# Side-chain substitutions in a nanobody against an eL8/eL30/eS12/Gadd45 domain protein

An arginine on one of the target's helices was the most distinctive residue of the site, offering both a charged tip for polar partners and a long aliphatic stem for nonpolar ones. The target was a ribosomal protein eL8/eL30/eS12/Gadd45 domain-containing protein from Lactobacillales, and the binder was a 121-residue nanobody. All structures, and the effect of every substitution, were inferred from computed predictions rather than measured.

Target sequence: MIEEQKVLNLLGMATRAGKLTTGEDLSLKEIRNQSAKIVIVATDASENTKKKVSDKCSYYEIPFIIHFTRSELSQAIGRERTICTITDKGFGKKFRELLSI

Starting nanobody: QWQLVESGGGLVQAGGSLRLSCTASGFTLSTLLVGWYRQTAGNEREWVAFIYPGGDTVYADSVEGRFTISRDNAKNTVYLQMNSLKPEDTAVYYCAAAPLYPRRGGGFDYWGQGTPVTVSS

Structure prediction before any mutation:
Amino acid sequence: MIEEQKVLNLLGMATRAGKLTTGEDLSLKEIRNQSAKIVIVATDASENTKKKVSDKCSYYEIPFIIHFTRSELSQAIGRERTICTITDKGFGKKFRELLSI
Amino acid sequence: QWQLVESGGGLVQAGGSLRLSCTASGFTLSTLLVGWYRQTAGNEREWVAFIYPGGDTVYADSVEGRFTISRDNAKNTVYLQMNSLKPEDTAVYYCAAAPLYPRRGGGFDYWGQGTPVTVSS
Repeated sequence: MIEEQKVLNLLGMATRAGKLTTGEDLSLKEIRNQSAKIVIVATDASENTKKKVSDKCSYYEIPFIIHFTRSELSQAIGRERTICTITDKGFGKKFRELLSI
Repeated sequence: QWQLVESGGGLVQAGGSLRLSCTASGFTLSTLLVGWYRQTAGNEREWVAFIYPGGDTVYADSVEGRFTISRDNAKNTVYLQMNSLKPEDTAVYYCAAAPLYPRRGGGFDYWGQGTPVTVSS
């Protein structure tokens, strides 16, 4: 079961902790170098963006989920973004627990 | 008038322990996210640990297994128990608090003044 508000709160906390990377180019870099622990892409991101990020996460074995709208992600982190990449093991574990992945 | 005050810092030998306290006055911590940060000279502030209103915790990789954050709502206080201290843990430790729910900007509303910790080898 997904506790939506707790996941959004955790995104804000990851931002405050300096453990969140956003934007396609920077996120792909973190995926390639294995610093990414989980990647969340907005439900209303372009199909090209979703496929590109999904393919990279699959190749590098990084947990990936399409969840929350751009508006919800942006509100949670205080910046307009469609891709949120968690770069900390502790936060990554907590996200996987809340998202059941 | 609100205040967050850290205490418990000091000098300790490597392998030793310290317990930091963060006490609020003028507002209540029980419904807030509370965190510890640390800062060494010439570096940006580094996140250490968070504790949620419900008691769940998250730790930075560098301290997991050694540090424990806890909350005593009756005393309006959050603690950081630091065990197996290393010279690399030397820093000024800051307590911070913010509402749990998402806010634009993701910042903290309350910060303490900091308490210095020195771990000698």

Residues are numbered sequentially along each chain, not by an antibody scheme. The arginine, target R16, adjoined a nonpolar patch formed by target M13, A17 and F91. In the starting model, the binder covered this patch with L33 of CDR1, framework W47, and F50, Y52 and V58 of CDR2. Binder Y37 hydrogen-bonded to the backbone of target R16, while CDR3 reached target Q5, N9, R16 and A76.

## Round 1: F50->H, D56->E, P102->T and G106->W

Together, F50->H and D56->E in CDR2 and P102->T and G106->W in CDR3 scored far below the starting design. Binder F50 had rested against target M13, R16, A17 and F91, and binder P102 against target N9 and A76; the other two positions were marginal. The variant could not be placed reliably. A more polar ring may have suited the nonpolar patch poorly, but no substitution was isolated.

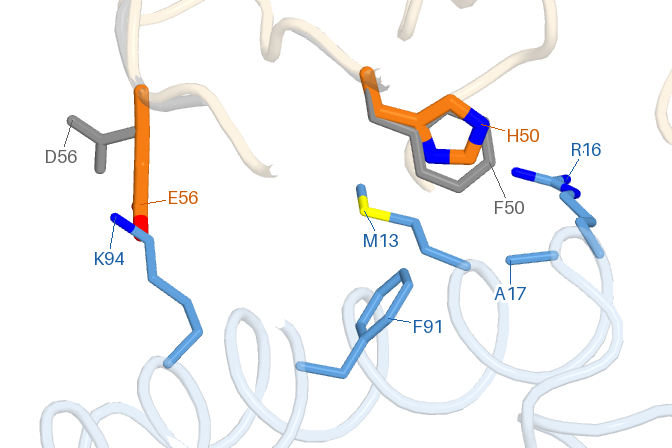
F50->H and D56->E laid onto the earlier pose, with old side chains gray, new ones orange, and target M13, R16, A17, F91 and K94 blue. Throughout, dashed lines are the polar contacts of just the one model drawn; the text counts only contacts that most of the models share.

## Round 2: G106->E

The CDR3 substitution G106->E was predicted to improve binding and gave a new running best. Glycine had only grazed target G12 and R16, whereas glutamate lay against target T15 and R16. Binder Y101 also gained contacts with target L8 and A76. An acidic group plausibly suited the arginine's surroundings, although no salt bridge was modelled and a resettling of the loop may have contributed.

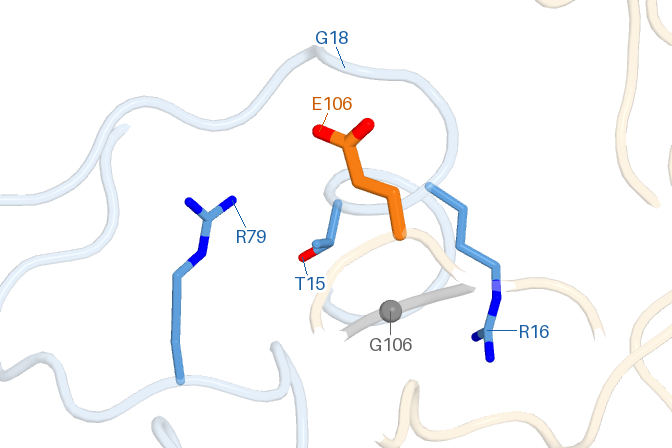
G106->E near target T15, R16, G18 and R79, with the old binder laid onto the new pose.

## Round 3: Y101->Q

Predicted affinity decreased with Y101->Q, which was not kept. The CDR3 tyrosine had hydrogen-bonded to target Q5 and leaned on target L8 and A76, while glutamine merely brushed target Q5, R16 and Q75. In this version of the loop, nothing appeared to compensate for the missing ring.

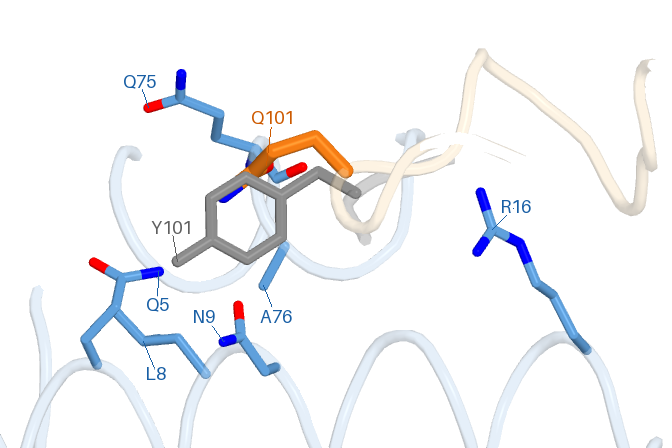
Y101->Q among target Q5, L8, N9, R16, Q75 and A76.

## Round 4: G54->S

The G54->S variant scored far below the running best. Neither residue at this CDR2 position made lasting contact with the target, although binder W47 lost its contact with target K19. The contacts did not explain so large an effect; glycine may have allowed a backbone conformation unfavorable to serine.

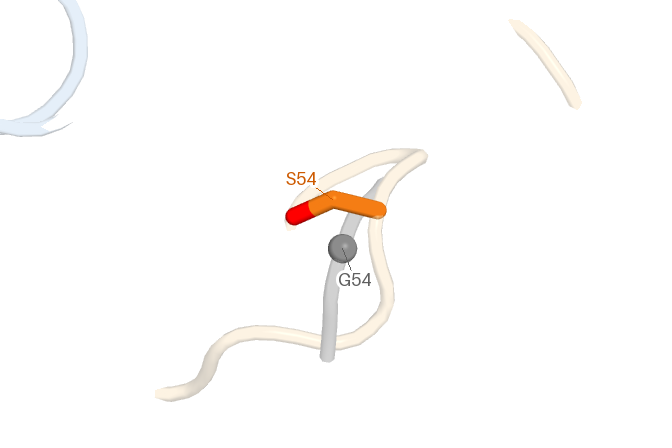
G54->S, with no target residue close enough to be drawn.

## Round 5: L100->V, P102->W, R103->Y and F108->Q

Combining L100->V, P102->W, R103->Y and F108->Q in CDR3 was predicted to impair binding severely. In the running best, target R16 had formed a hydrogen bond with the backbone of binder L100 and lain against binder P102 and F108. The proline had also fitted against target G12, A76 and I77, whereas binder R103 was peripheral. No dependable pose emerged, so crowding by tryptophan remained only one possible cause.

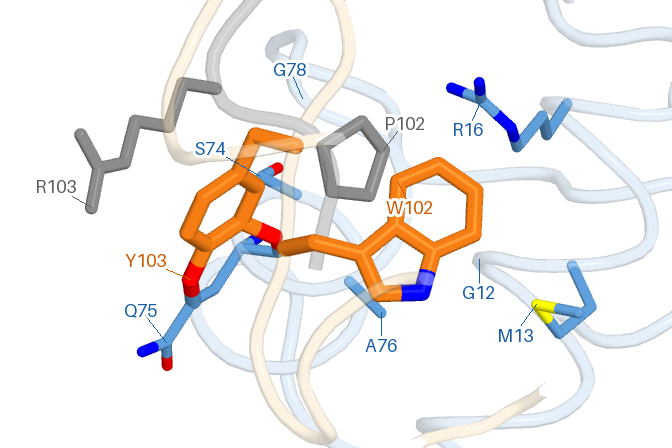
P102->W and R103->Y near target G12, M13, R16, A76 and G78.

## Round 6: L100->F

With L100->F, the nanobody was predicted to bind far worse. Leucine had contacted target N9 and made a backbone hydrogen bond to target R16; phenylalanine met target M13 instead. Binder E106 gained a backbone hydrogen bond to the arginine, but binder Y101 lost its hold on target Q5, L8 and A76. The larger ring probably rearranged the neighboring part of CDR3.

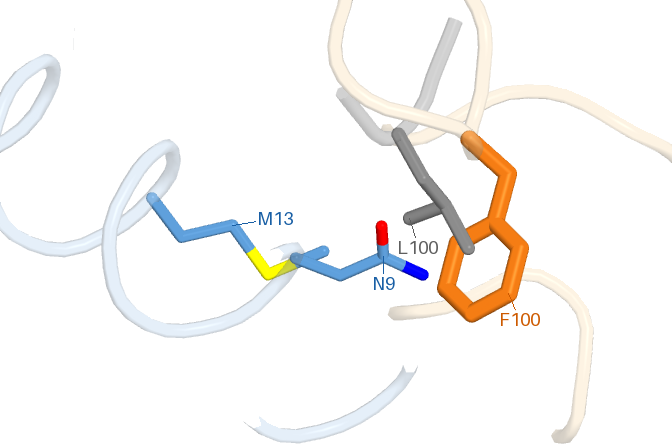
L100->F beside target N9 and M13, with the old binder laid onto the new pose.

## Round 7: G105->S

Predicted affinity decreased sharply with G105->S in CDR3. Both residues only skimmed target I77 and G78, but binder Y101 lost contact with target L8, and binder E106 with target T15. The cost therefore seemed indirect, arising from how this particular loop sequence accommodated serine.

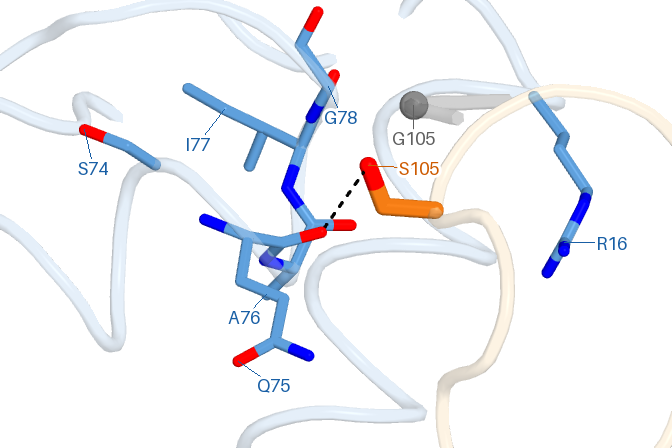
G105->S near target R16 and S74 to G78, with the old binder laid onto the new pose.

## Round 8: F50->R

F50->R scored far below the running best. The phenyl ring had covered target M13, R16 and A17, and the variant yielded no trustworthy placement. Arginine presumably fitted badly because it brought a charge onto a nonpolar surface, next to the like charge of target R16.

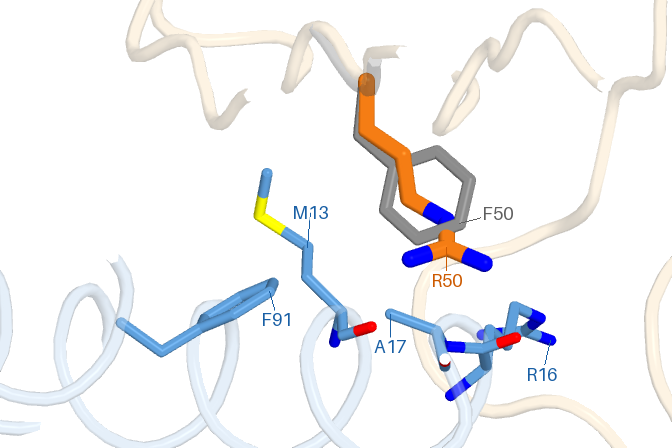
F50->R laid onto the earlier pose, with target M13, R16, A17 and F91.

## Round 9: G107->T

G107->T was predicted to impair binding greatly. The backbone of this CDR3 glycine had hydrogen-bonded to target R16, whereas threonine made no persistent contact, and binder E106 parted from target T15. A β-branched residue may have prevented the backbone geometry that the hydrogen bond required.

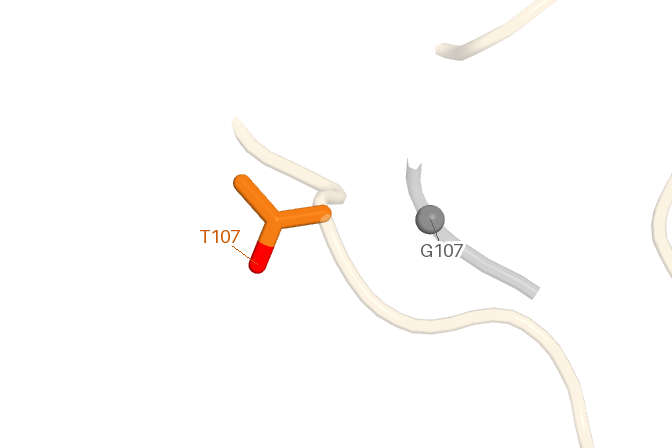
G107->T, with no target residue near enough to appear.

## Round 10: Y52->W, L100->Q, Y101->H and P102->D

The variant carrying Y52->W, L100->Q, Y101->H and P102->D was predicted to bind far worse. Tryptophan kept the contact with target M13 and added target L10. Salt bridges formed between binder D102 and target R16, and between binder D56 and target K94. However, binder Q101's position, now histidine, and binder Q100 only grazed target N9, and binder P99 lost its backbone hydrogen bond to target R16. The new charge pairs apparently could not replace the close fit of CDR3.

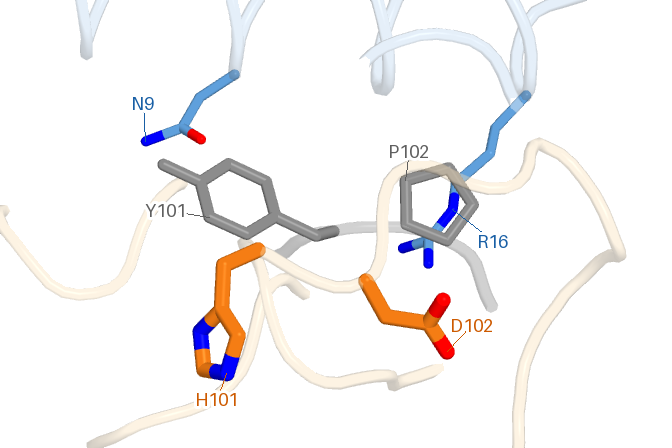
P102->D and Y101->H beside target N9 and R16, with the old binder laid onto the new pose.

## Round 11: F50->E

A large decrease in predicted affinity followed F50->E. Where the ring had lain across target M13, R16 and A17, glutamate scarcely reached target L10 and M13. Binder A98 gained contact with target R16, while binder E106 lost target T15. Since both charges had fared badly at position 50, it appeared to need a nonpolar side chain.

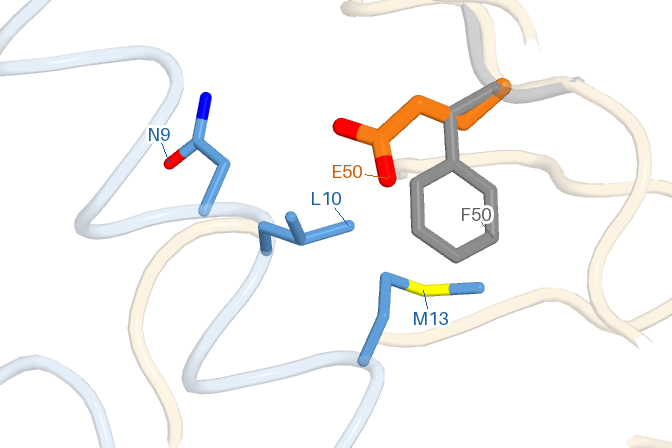
F50->E near target N9, L10 and M13, with the old binder laid onto the new pose.

## Round 12: F50->S, A98->L, Y101->W and R103->K

F50->S, A98->L, Y101->W and R103->K jointly scored below the running best. The pose shifted, leaving serine in faint contact with target M13 and lysine without a steady partner. Leucine settled against target G12, M13 and R16. Tryptophan spread over target Q5, L8, E72, Q75 and A76, hydrogen-bonding to the backbone of target E72, and binder D109 gained a salt bridge to target R16. Yet binder Y37 and P99 lost their hydrogen bonds with that arginine. The added nonpolar contacts may have partly offset the loss of binder F50.

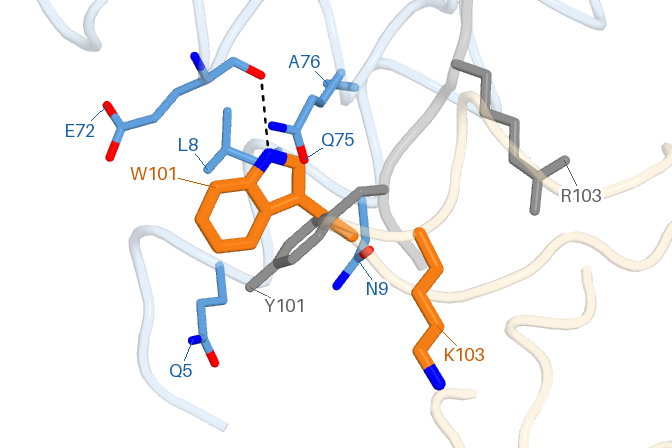
Y101->W and R103->K with target Q5, L8, N9, E72, Q75 and A76, the old binder laid onto the new pose.

## Round 13: F50->L, Y52->R, D56->K and F108->L

The set F50->L, Y52->R, D56->K and F108->L was predicted to impair binding heavily. Binder L50 retained target M13 and A17 but not R16, which also lost its contact with binder position 108 and its hydrogen bond to binder G107. Binder R52 stayed against target M13, which the new lysine only brushed. Leucines may have been too small to enclose the arginine, though the added positive charge could also have mattered.

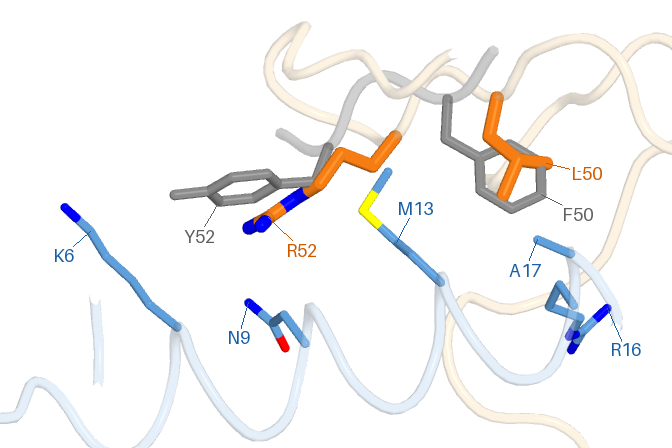
F50->L and Y52->R among target K6, N9, M13, R16 and A17.

## Round 14: Y52->D, A98->G, Y101->Q and G105->S

With Y52->D, A98->G, Y101->Q and G105->S, predicted affinity increased, and all four joined E106 in the running best. The contacts explained little. Aspartate gave up the tyrosine's contact with target M13, glycine made no steady contact, glutamine grazed target Q5 and N9, and serine grazed target G78. Binder L100 gained target M13, while binder P102 lost target R16.

Y101->Q and G105->S had each been unfavorable alone, so their effects either depended on the surrounding sequence or were outweighed. Glycine at position 98 might have let CDR3 settle differently, but no single substitution could be credited.

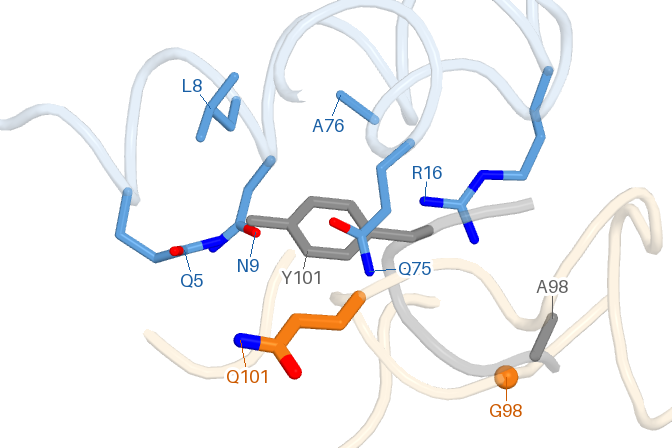
Y101->Q and A98->G near target Q5, L8, N9, R16, Q75 and A76.

## Round 15: Q101->F

Q101->F scored about level with the running best and was not retained. Unlike the loosely engaged glutamine, phenylalanine rested on target L8, N9 and A76, and its backbone hydrogen-bonded to target R16. Binder D56 also gained a salt bridge with target K6. However, binder F50 lost target F91 and binder L100 lost target M13, so gains and losses may have cancelled.

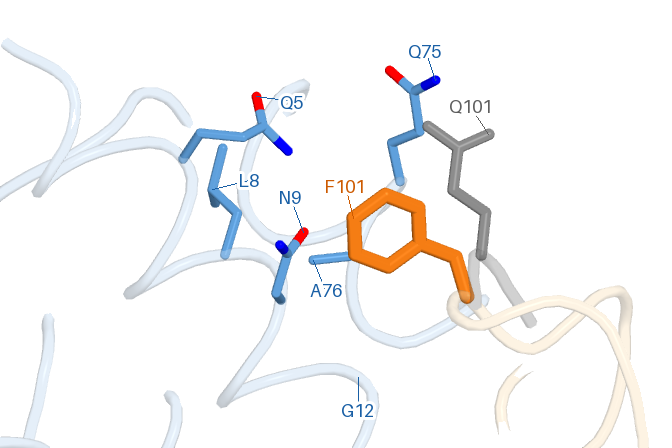
Q101->F near target Q5, L8, N9 and A76, with the old binder laid onto the new pose.

## Round 16: G98->A, Q101->F, S105->G and E106->G

G98->A, Q101->F, S105->G and E106->G left predicted affinity essentially unchanged, and the running best stood. The contact exchanges of the previous round recurred. Binder A98 lightly touched target R16, and binder G105 had no steady partner. Binder G106 made a backbone hydrogen bond to target R16, whereas the glutamate had by then lacked any lasting contact. Glutamate thus appeared dispensable in this combination.

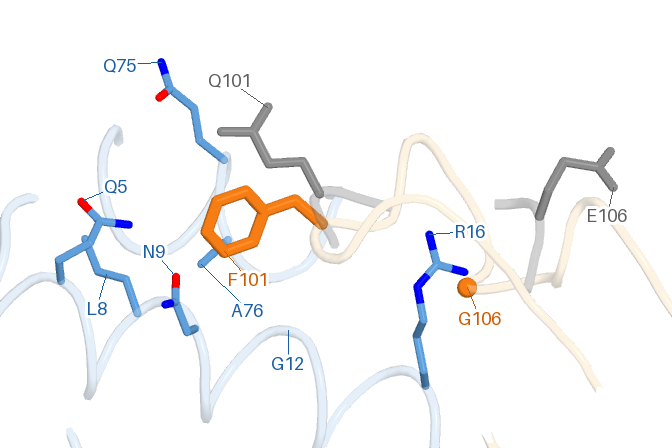
Q101->F and E106->G near target L8, N9, G12, R16 and A76, with the old binder laid onto the new pose.

## Round 17: P99->L

The P99->L variant was predicted to bind about as well as the running best and was not adopted. Both CDR3 residues hydrogen-bonded to target R16 through the backbone, which probably explained why the side chain made little difference.

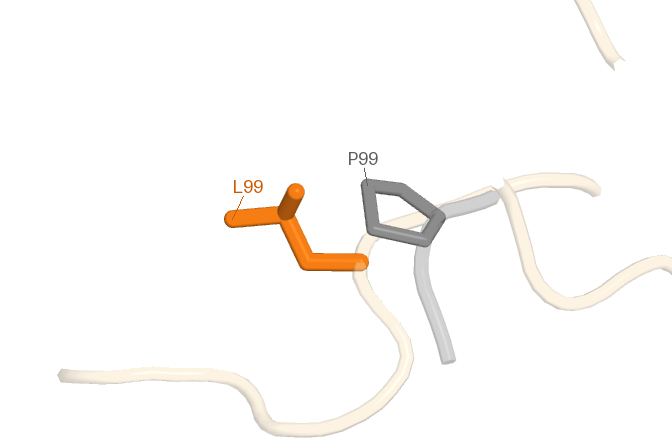
P99->L, with no target residue close enough to be shown.

## The resulting design and the preferences of the site

The best design overall came from round 14 and carried Y52->D, A98->G, Y101->Q, G105->S and G106->E. It scored far above the starting nanobody, although its interface was predicted with only moderate confidence.

Final nanobody: QWQLVESGGGLVQAGGSLRLSCTASGFTLSTLLVGWYRQTAGNEREWVAFIDPGGDTVYADSVEGRFTISRDNAKNTVYLQMNSLKPEDTAVYYCAAGPLQPRRSEGFDYWGQGTPVTVSS

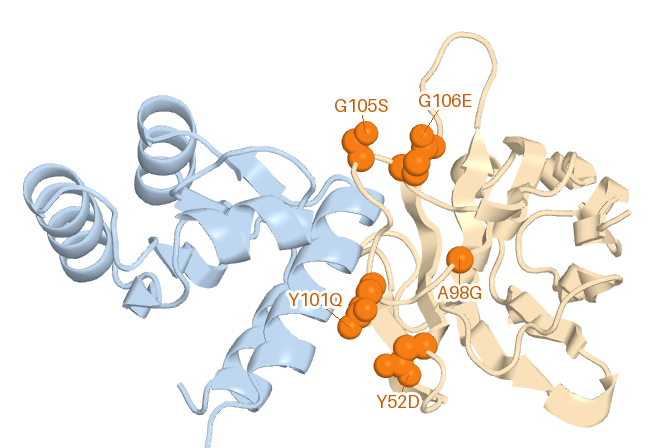
The final complex, with the target pale blue, the binder pale orange and side chains that differ from the start as orange spheres.

The predictions favored a binder that surrounded target R16 and covered the adjacent nonpolar patch. In the final model, binder F50 and F108 lay against the arginine, the backbones of binder P99 and L100 hydrogen-bonded to it, and binder Y37 bonded to its backbone. Binder L33, W47, F50 and V58 supplied nonpolar surface for target M13, A17 and F91, although positions 33, 37, 47 and 58 were never varied.

The clearest preferences in the binder were for a nonpolar aromatic ring at 50, leucine over phenylalanine at 100, and glycine at 54 and 107. Proline at 102 and phenylalanine at 108 had support only from combined substitutions. Position 99 tolerated leucine, while the choices at 101, 105 and 106 appeared to depend on the surrounding sequence. The predictions disfavored either charge at 50, and they did not reward new salt bridges or larger rings that came at the expense of the existing contacts around target R16.